# Designing a nanobody against an Lrp/AsnC family regulator

The target is an Lrp/AsnC family transcriptional regulator from the TACK group.

Target sequence: MEEKIVAYALLNISVGKEYDVINKLNTIENVAEAHIVYGEYDVVIKIEAPTLKSLEKTVMAIRKIPGVIRSTTLIST

Starting nanobody, numbered sequentially along the chain: QVQLQESGGGLVQAGGSLRLSCAASGHSISKQNVGWFRQAPGKEREFVGAIDRDDGRTSYADSVKDRFTISRDNAKNTVYLEMNNLKPEDTAVYYCAANRITVSNPYDSELWAYWGQGTQVTVSS

In silico complex, binder last:
Amino acid sequence: MEEKIVAYALLNISVGKEYDVINKLNTIENVAEAHIVYGEYDVVIKIEAPTLKSLEKTVMAIRKIPGVIRSTTLIST
Amino acid sequence: QVQLQESGGGLVQAGGSLRLSCAASGHSISKQNVGWFRQAPGKEREFVGAIDRDDGRTSYADSVKDRFTISRDNAKNTVYLEMNNLKPEDTAVYYCAANRITVSNPYDSELWAYWGQGTQVTVSS
Repeated sequence: MEEKIVAYALLNISVGKEYDVINKLNTIENVAEAHIVYGEYDVVIKIEAPTLKSLEKTVMAIRKIPGVIRSTTLIST
Repeated sequence: QVQLQESGGGLVQAGGSLRLSCAASGHSISKQNVGWFRQAPGKEREFVGAIDRDDGRTSYADSVKDRFTISRDNAKNTVYLEMNNLKPEDTAVYYCAANRITVSNPYDSELWAYWGQGTQVTVSS
């Protein structure tokens, strides 16, 4: 039985870049869900990673997407 | 990246049935959420229905609910749109689309990353 680490990335995104960022997420392994939201953040991403090492790589890849201003990661217990 | 090709379109009488196929290559369709959209001349592309990557749950636009059924055959790497009781207003180019990630607004065509070229469905009265 393979258990995964669940994390949520909360993104702030440059105006008008939300669709571009969400489409790019399709190329980033371990990203499971993406939601455009209203409020302090612009997009919430659910990540399912097999290890903390792969979670870190996933978070770094998200941060490099053109249009991502900030990323805050919350790891679920 | 997944590549998609629709087939099965054609001319059908009102009340008739057609089954469309969305064949995938490059990646397994079992790793994708798949949606069907349609676009009539002069209109925006509209959501028809989708099948979820993980649990196979389907959802449909109100205008086609109970008439259209989406299914997936992972062995053939293909998703189907079974259309019954067709009406002239169902006339459109039908597109399949795919997304590995799940988004909360499947009706929004801009959130879908991969698209087929489309297949024409014409329903005559």

All structures and binding effects here come from computation rather than measurement.

## CDR3 along the target's helix and strand

Problem: What does E to R at position 110, in the binder's CDR3, do?

Solution: Predicted binding is improved. Like the glutamate, R110 rests against the target's helix residue Y19 and hydrogen-bonds to N23 through its backbone, but it also hydrogen-bonds to Y19. Binder A113 gains a backbone bond to N23 too. The long, donor-rich arginine probably suits this tyrosine better, and the variant becomes the working design.

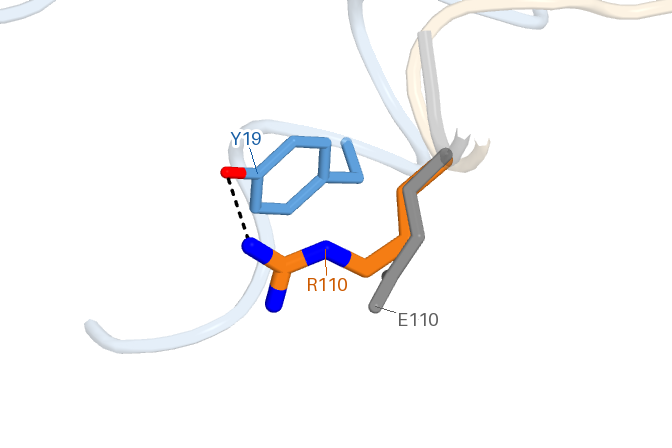
E to R at position 110 beside target Y19, with the old side chain gray, the new one orange and target residues blue. Each close-up shows one of several predicted models, with close polar atoms joined by dashes; only those that persist from model to model count as bonds in the text.

Problem: How does CDR3 take N to T at position 99 together with A to P at position 113?

Solution: The pair is expected to hurt. T99 preserves the hydrogen bond to target N26, and P113 still lies against that residue. Proline has no backbone NH to donate, however, and the bond from position 113 to target N23 disappears. That is a plausible cause, though the substitutions are not separated.

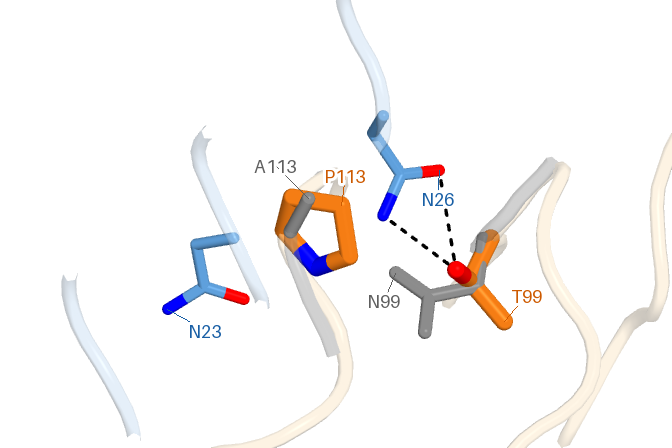
A to P at position 113 and N to T at position 99, with target N23 and N26.

Problem: What follows from R to S at position 100?

Solution: The model gives a large predicted loss. Binder R100 hydrogen-bonds to the target backbone at L25, N26, I28 and V31, where the helix runs into a loop. Serine bonds only to N26. Helix ends expose carbonyl oxygens, which arginine can bridge and serine is probably too short to span.

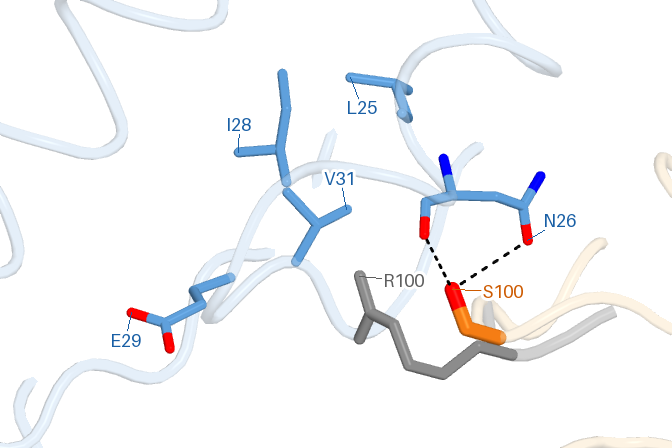
R to S at position 100, with target L25, N26, I28, E29 and V31.

Problem: What about V to M at position 103 with A to N at position 113?

Solution: This variant is much less likely to bind, by the model. M103 packs against target I22 and A34, which valine only grazed, and binder I101 picks up target E33 and A34. N113 hydrogen-bonds to target N26. However, binder positions 110 and 113 lose their backbone bonds to N23, and binder Y114 leaves N26. The larger side chains may unseat this stretch from the helix.

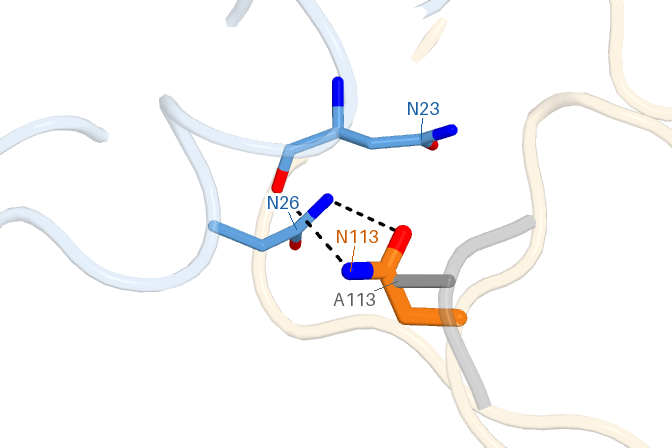
A to N at position 113, with target N23 and N26.

Problem: Where do N to Y at position 99 and I to V at position 101 lead?

Solution: Together they are computed to be favorable, and both enter the working design. Y99 gives up the hydrogen bond to target N26 and only brushes it. V101 keeps target L25, N26 and V31 while trading A32 for E33 and A34, and binder T102 now touches E33. The smaller valine may let the loop settle along the strand, although neither substitution is tested alone. The gain comes despite binder S104 losing its packing on H35, D108 its packing on Y19, and A113 its bond to N23.

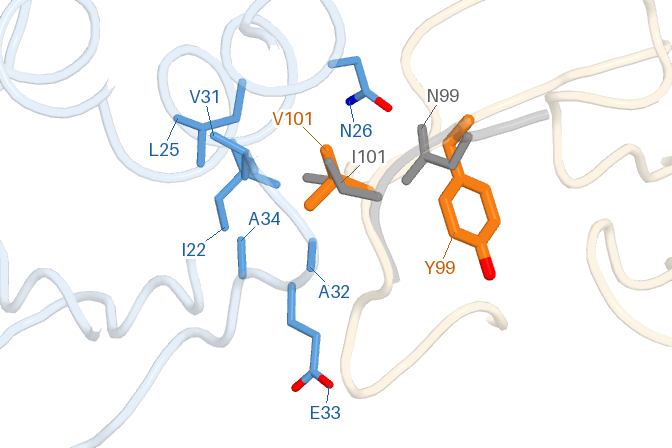
I to V at position 101 and N to Y at position 99, with target L25, N26, V31 and A32 to A34.

Problem: What happens with N to H at position 33, in CDR1, plus Y back to N at position 99?

Solution: The result is a predicted gain. N99 recovers its hydrogen bond to target N26, a natural pairing of amides, while neither residue at binder position 33 holds a steady target contact. The restored bond is the simpler explanation, but an indirect effect of histidine remains possible. The working design now differs from the start by H33, V101 and R110.

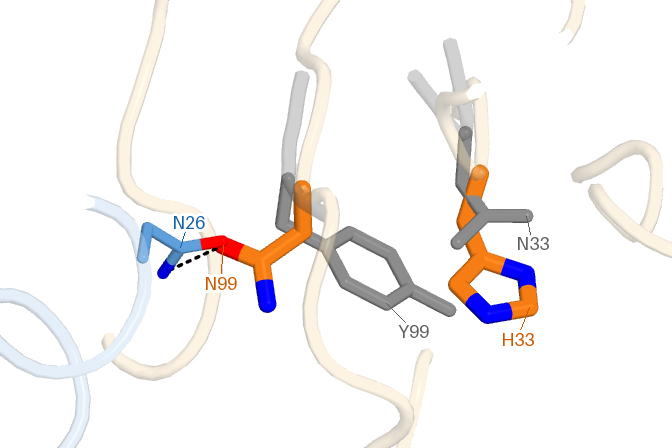
Y to N at position 99 and N to H at position 33, with target N26.

Problem: How do T to A at position 102 and Y to V at position 114 fare?

Solution: Predicted binding is sharply reduced. A102 retains the backbone pairing with target A32 and A34 and the contact with E33, but V114 cannot reach N26 as tyrosine did. Binder S104 exchanges a hydrogen bond to target H35 for packing there and a backbone bond to A34. Either the missing aromatic ring or the loss of threonine, which favors extended backbones, could be responsible.

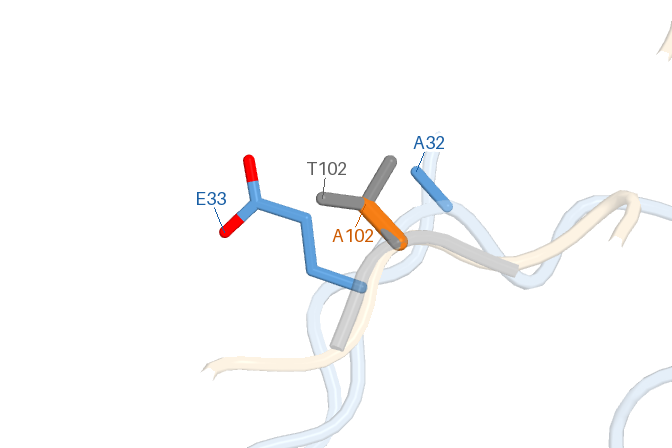
T to A at position 102, with target A32 and E33.

## CDR1, CDR2 and the surroundings of target N26

Problem: What is the effect of I to L at position 29, in CDR1, with R to K at position 53, in CDR2?

Solution: Predicted binding is essentially unchanged. Neither binder position touches the target steadily, before or after, and both substitutions conserve the side chain's character. Neither is carried forward.

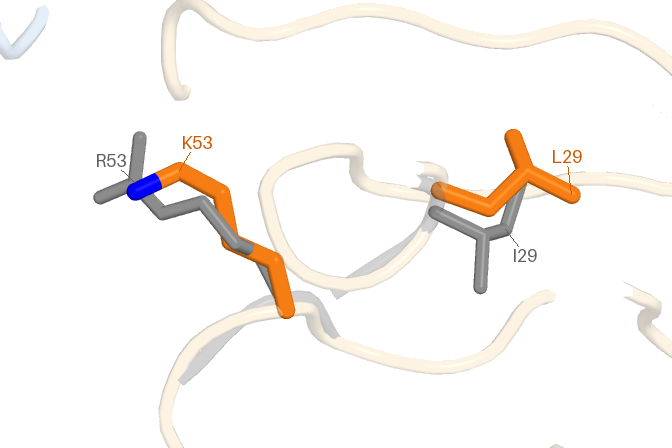
I to L at position 29 and R to K at position 53, with no target residue close enough to draw.

Problem: And I to L at position 29 on its own?

Solution: The prediction again hardly moves. Binder L29 has no lasting target contact, and the similar result with and without K53 suggests that the lysine also matters little. The working design keeps I29.

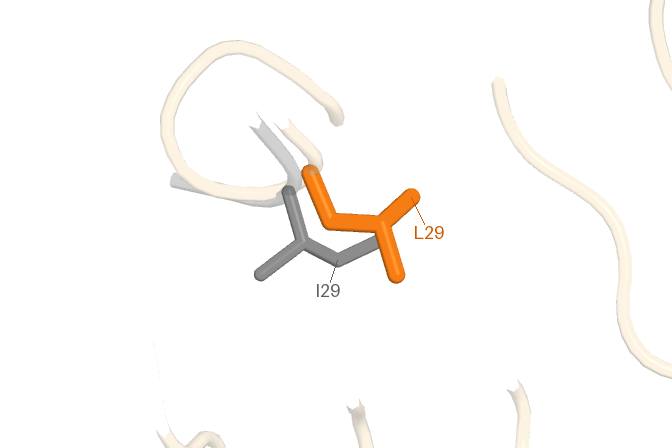
I to L at position 29, with no target residue near enough to show.

Problem: What does N to D at position 99, back in CDR3, bring?

Solution: It is expected to hurt badly. D99 loses the hydrogen bond to target N26, and binder V101 loses its backbone bond to the same residue. Tyrosine also lacked the first bond yet appeared in an improved variant, so that loss is unlikely to be the whole reason. The negative charge may be poorly accommodated here and disturb the neighboring backbone.

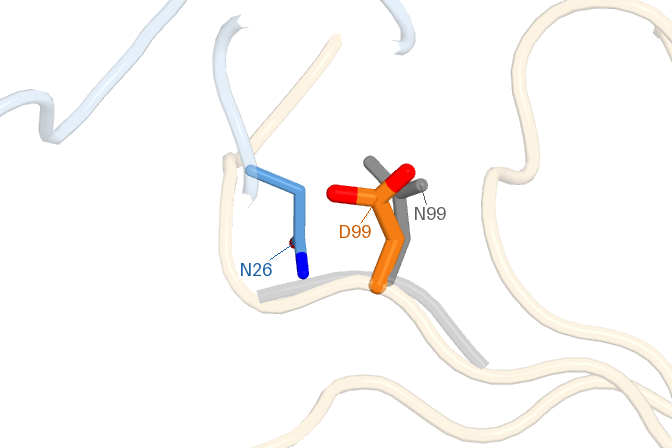
N to D at position 99, with target N26.

Problem: How does the design respond to L to I at position 111 and A to Y at position 113?

Solution: The combination is computed to be unfavorable. I111 packs on target Y19 and I22 as leucine did, Y113 extends its contacts to T27, and binder W112 gains a backbone bond to N23. In exchange, binder R110 loses its hydrogen bond to Y19, Y114 leaves N26, and V101 leaves A34. The bulky tyrosine may displace its neighbors, though isoleucine's different branching could contribute.

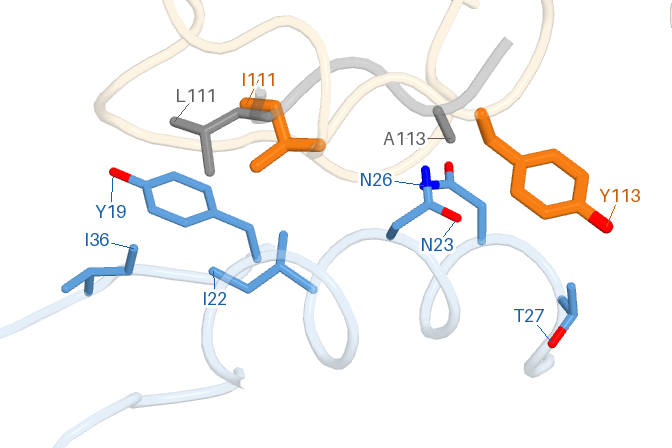
L to I at position 111 and A to Y at position 113, with target Y19, I22, N23, N26 and T27.

Problem: What comes of D to N at position 55, in CDR2?

Solution: The computed effect is about neutral. This binder position makes no steady target contact with either side chain, so its charge probably matters little to the interface. D55 stays.

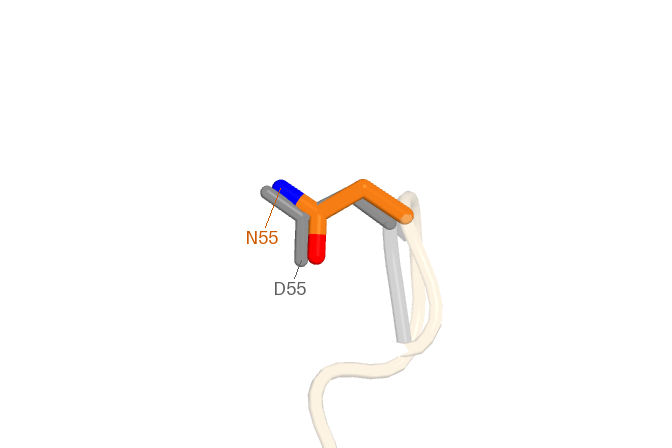
D to N at position 55, with no target residue close enough to draw.

## CDR3 from the strand edge to the helix face

Problem: What does S to P at position 109 do?

Solution: Predicted binding stays about the same. Although it sits between binder D108 and R110, which both bond to target Y19, position 109 has no stable contact of its own. The loop appears to tolerate proline's rigidity without benefiting, and S109 remains.

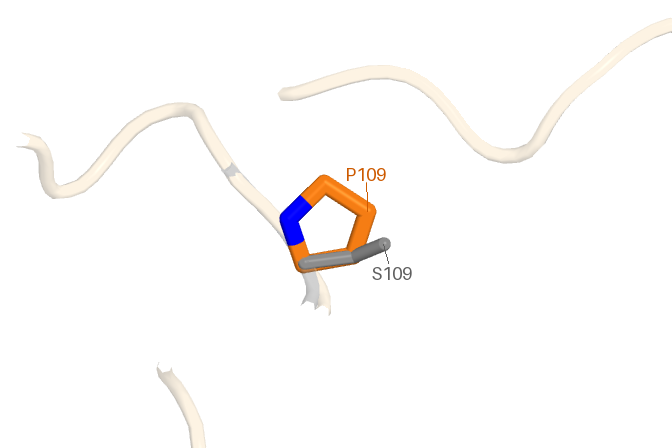
S to P at position 109, with no target residue near enough to show.

Problem: What about V to L at position 101 with T to R at position 102?

Solution: They produce a large predicted loss. R102 keeps the backbone pairing with the strand and forms a salt bridge with target E33. L101, however, loses the backbone bond to N26 and touches A32 instead of E33 and A34. Binder A113 also leaves N23, and Y114 leaves N26. Both substitutions remove a beta-branched residue, which may change how the loop sits, and the salt bridge does not compensate.

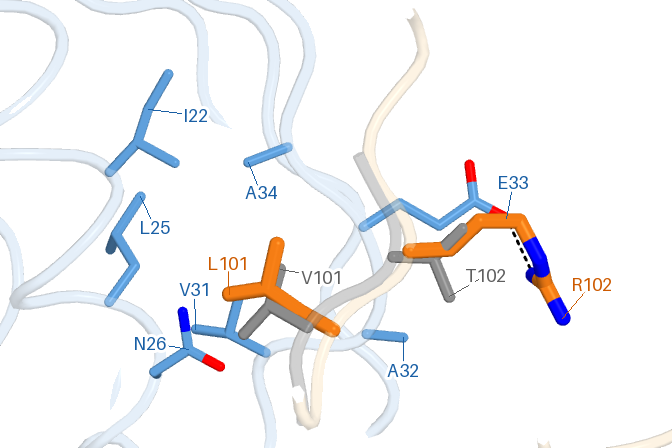
V to L at position 101 and T to R at position 102, with target L25, N26, V31 and A32 to A34.

Problem: How does R to A at position 100 fare?

Solution: By the model, binding becomes far less likely. A100 retains only its own backbone bond to target N26, and the side-chain bonds to the L25, N26, I28 and V31 backbone vanish. Binder A113 swaps packing on N23 for a backbone bond. As with serine, the likely problem is that nothing bridges the end of the helix.

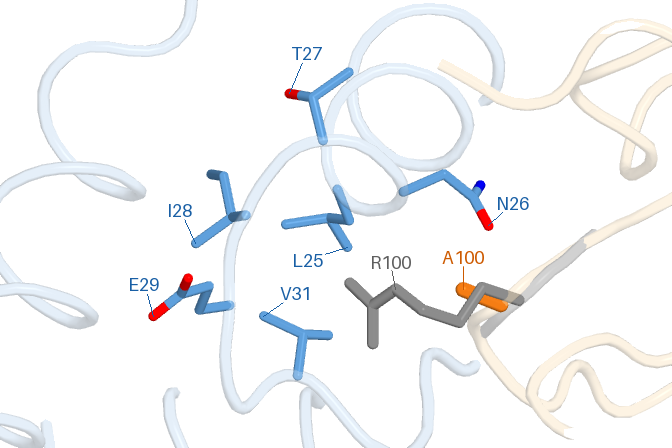
R to A at position 100, with target L25 to E29 and V31.

Problem: What results from R to S at both position 100 and position 110?

Solution: This is computed to be strongly unfavorable. S100 again bonds only to target N26. S110 keeps the packing on Y19 and the backbone bond to N23 but loses the hydrogen bond to Y19, and binder A113 stops packing on N23. Serine at position 100 already caused a large predicted loss alone, so the cost of S110 cannot be read from this variant.

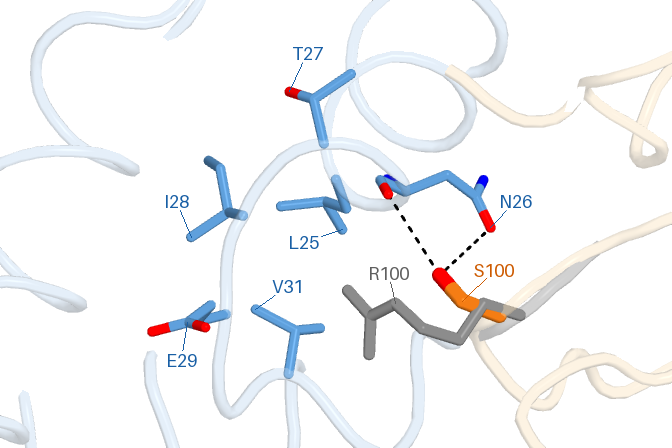
R to S at position 100, with target L25 to E29 and V31.

Problem: What is the effect of W to Y at position 112?

Solution: Predicted binding is greatly reduced. Both side chains only skim target N23, and binder A113 even gains a backbone bond to it, so the contacts do not explain the result. Tryptophan may support the shape of CDR3 from within the nanobody.

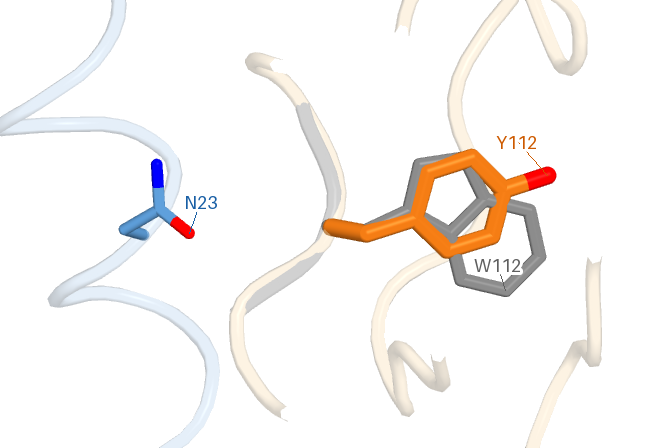
W to Y at position 112, with target N23.

## The whole interface

The best design overall carries N to H at position 33, I to V at position 101 and E to R at position 110. Its modelled interface is confident, and its predicted binding is much improved over the start.

Final sequence: QVQLQESGGGLVQAGGSLRLSCAASGHSISKQHVGWFRQAPGKEREFVGAIDRDDGRTSYADSVKDRFTISRDNAKNTVYLEMNNLKPEDTAVYYCAANRVTVSNPYDSRLWAYWGQGTQVTVSS

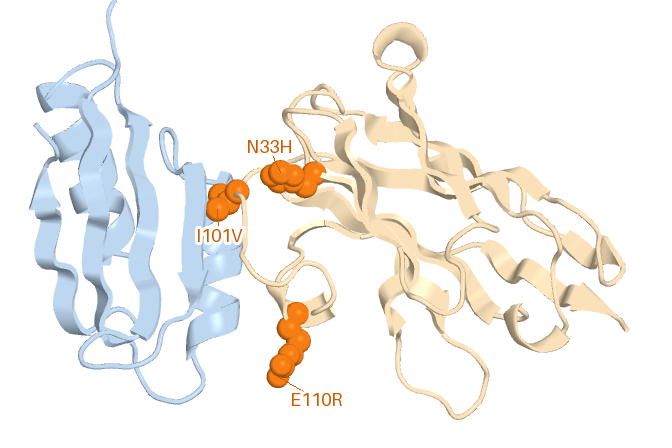
The final complex, with the target pale blue, the binder pale orange and side chains that differ from the start as orange spheres.

The predictions favor a CDR3 that grips both the target's helix and the edge of its strand. Binder position 100 wants arginine, with the reach to bond to the backbone at the helix end. Around target N26, they favor neutral asparagine at 99, small alanine at 113 and tyrosine at 114. Compact, branched V101 and T102 suit the strand, with S104 bonding to target H35. Target Y19 is served by arginine rather than glutamate at 110, alongside D108 and hydrophobic L111, which also covers I22. Tryptophan is preferred at 112 despite its slight contact.

The predictions argue most clearly against short side chains at 100, aspartate at 99 and tyrosine at 112. Proline or larger residues at 113 also look unpromising, though they are tested only in combination, while the substitutions at 29, 53, 55 and 109 offer little. New packing or a salt bridge is not expected to pay when the loop gives up its existing hold on the helix.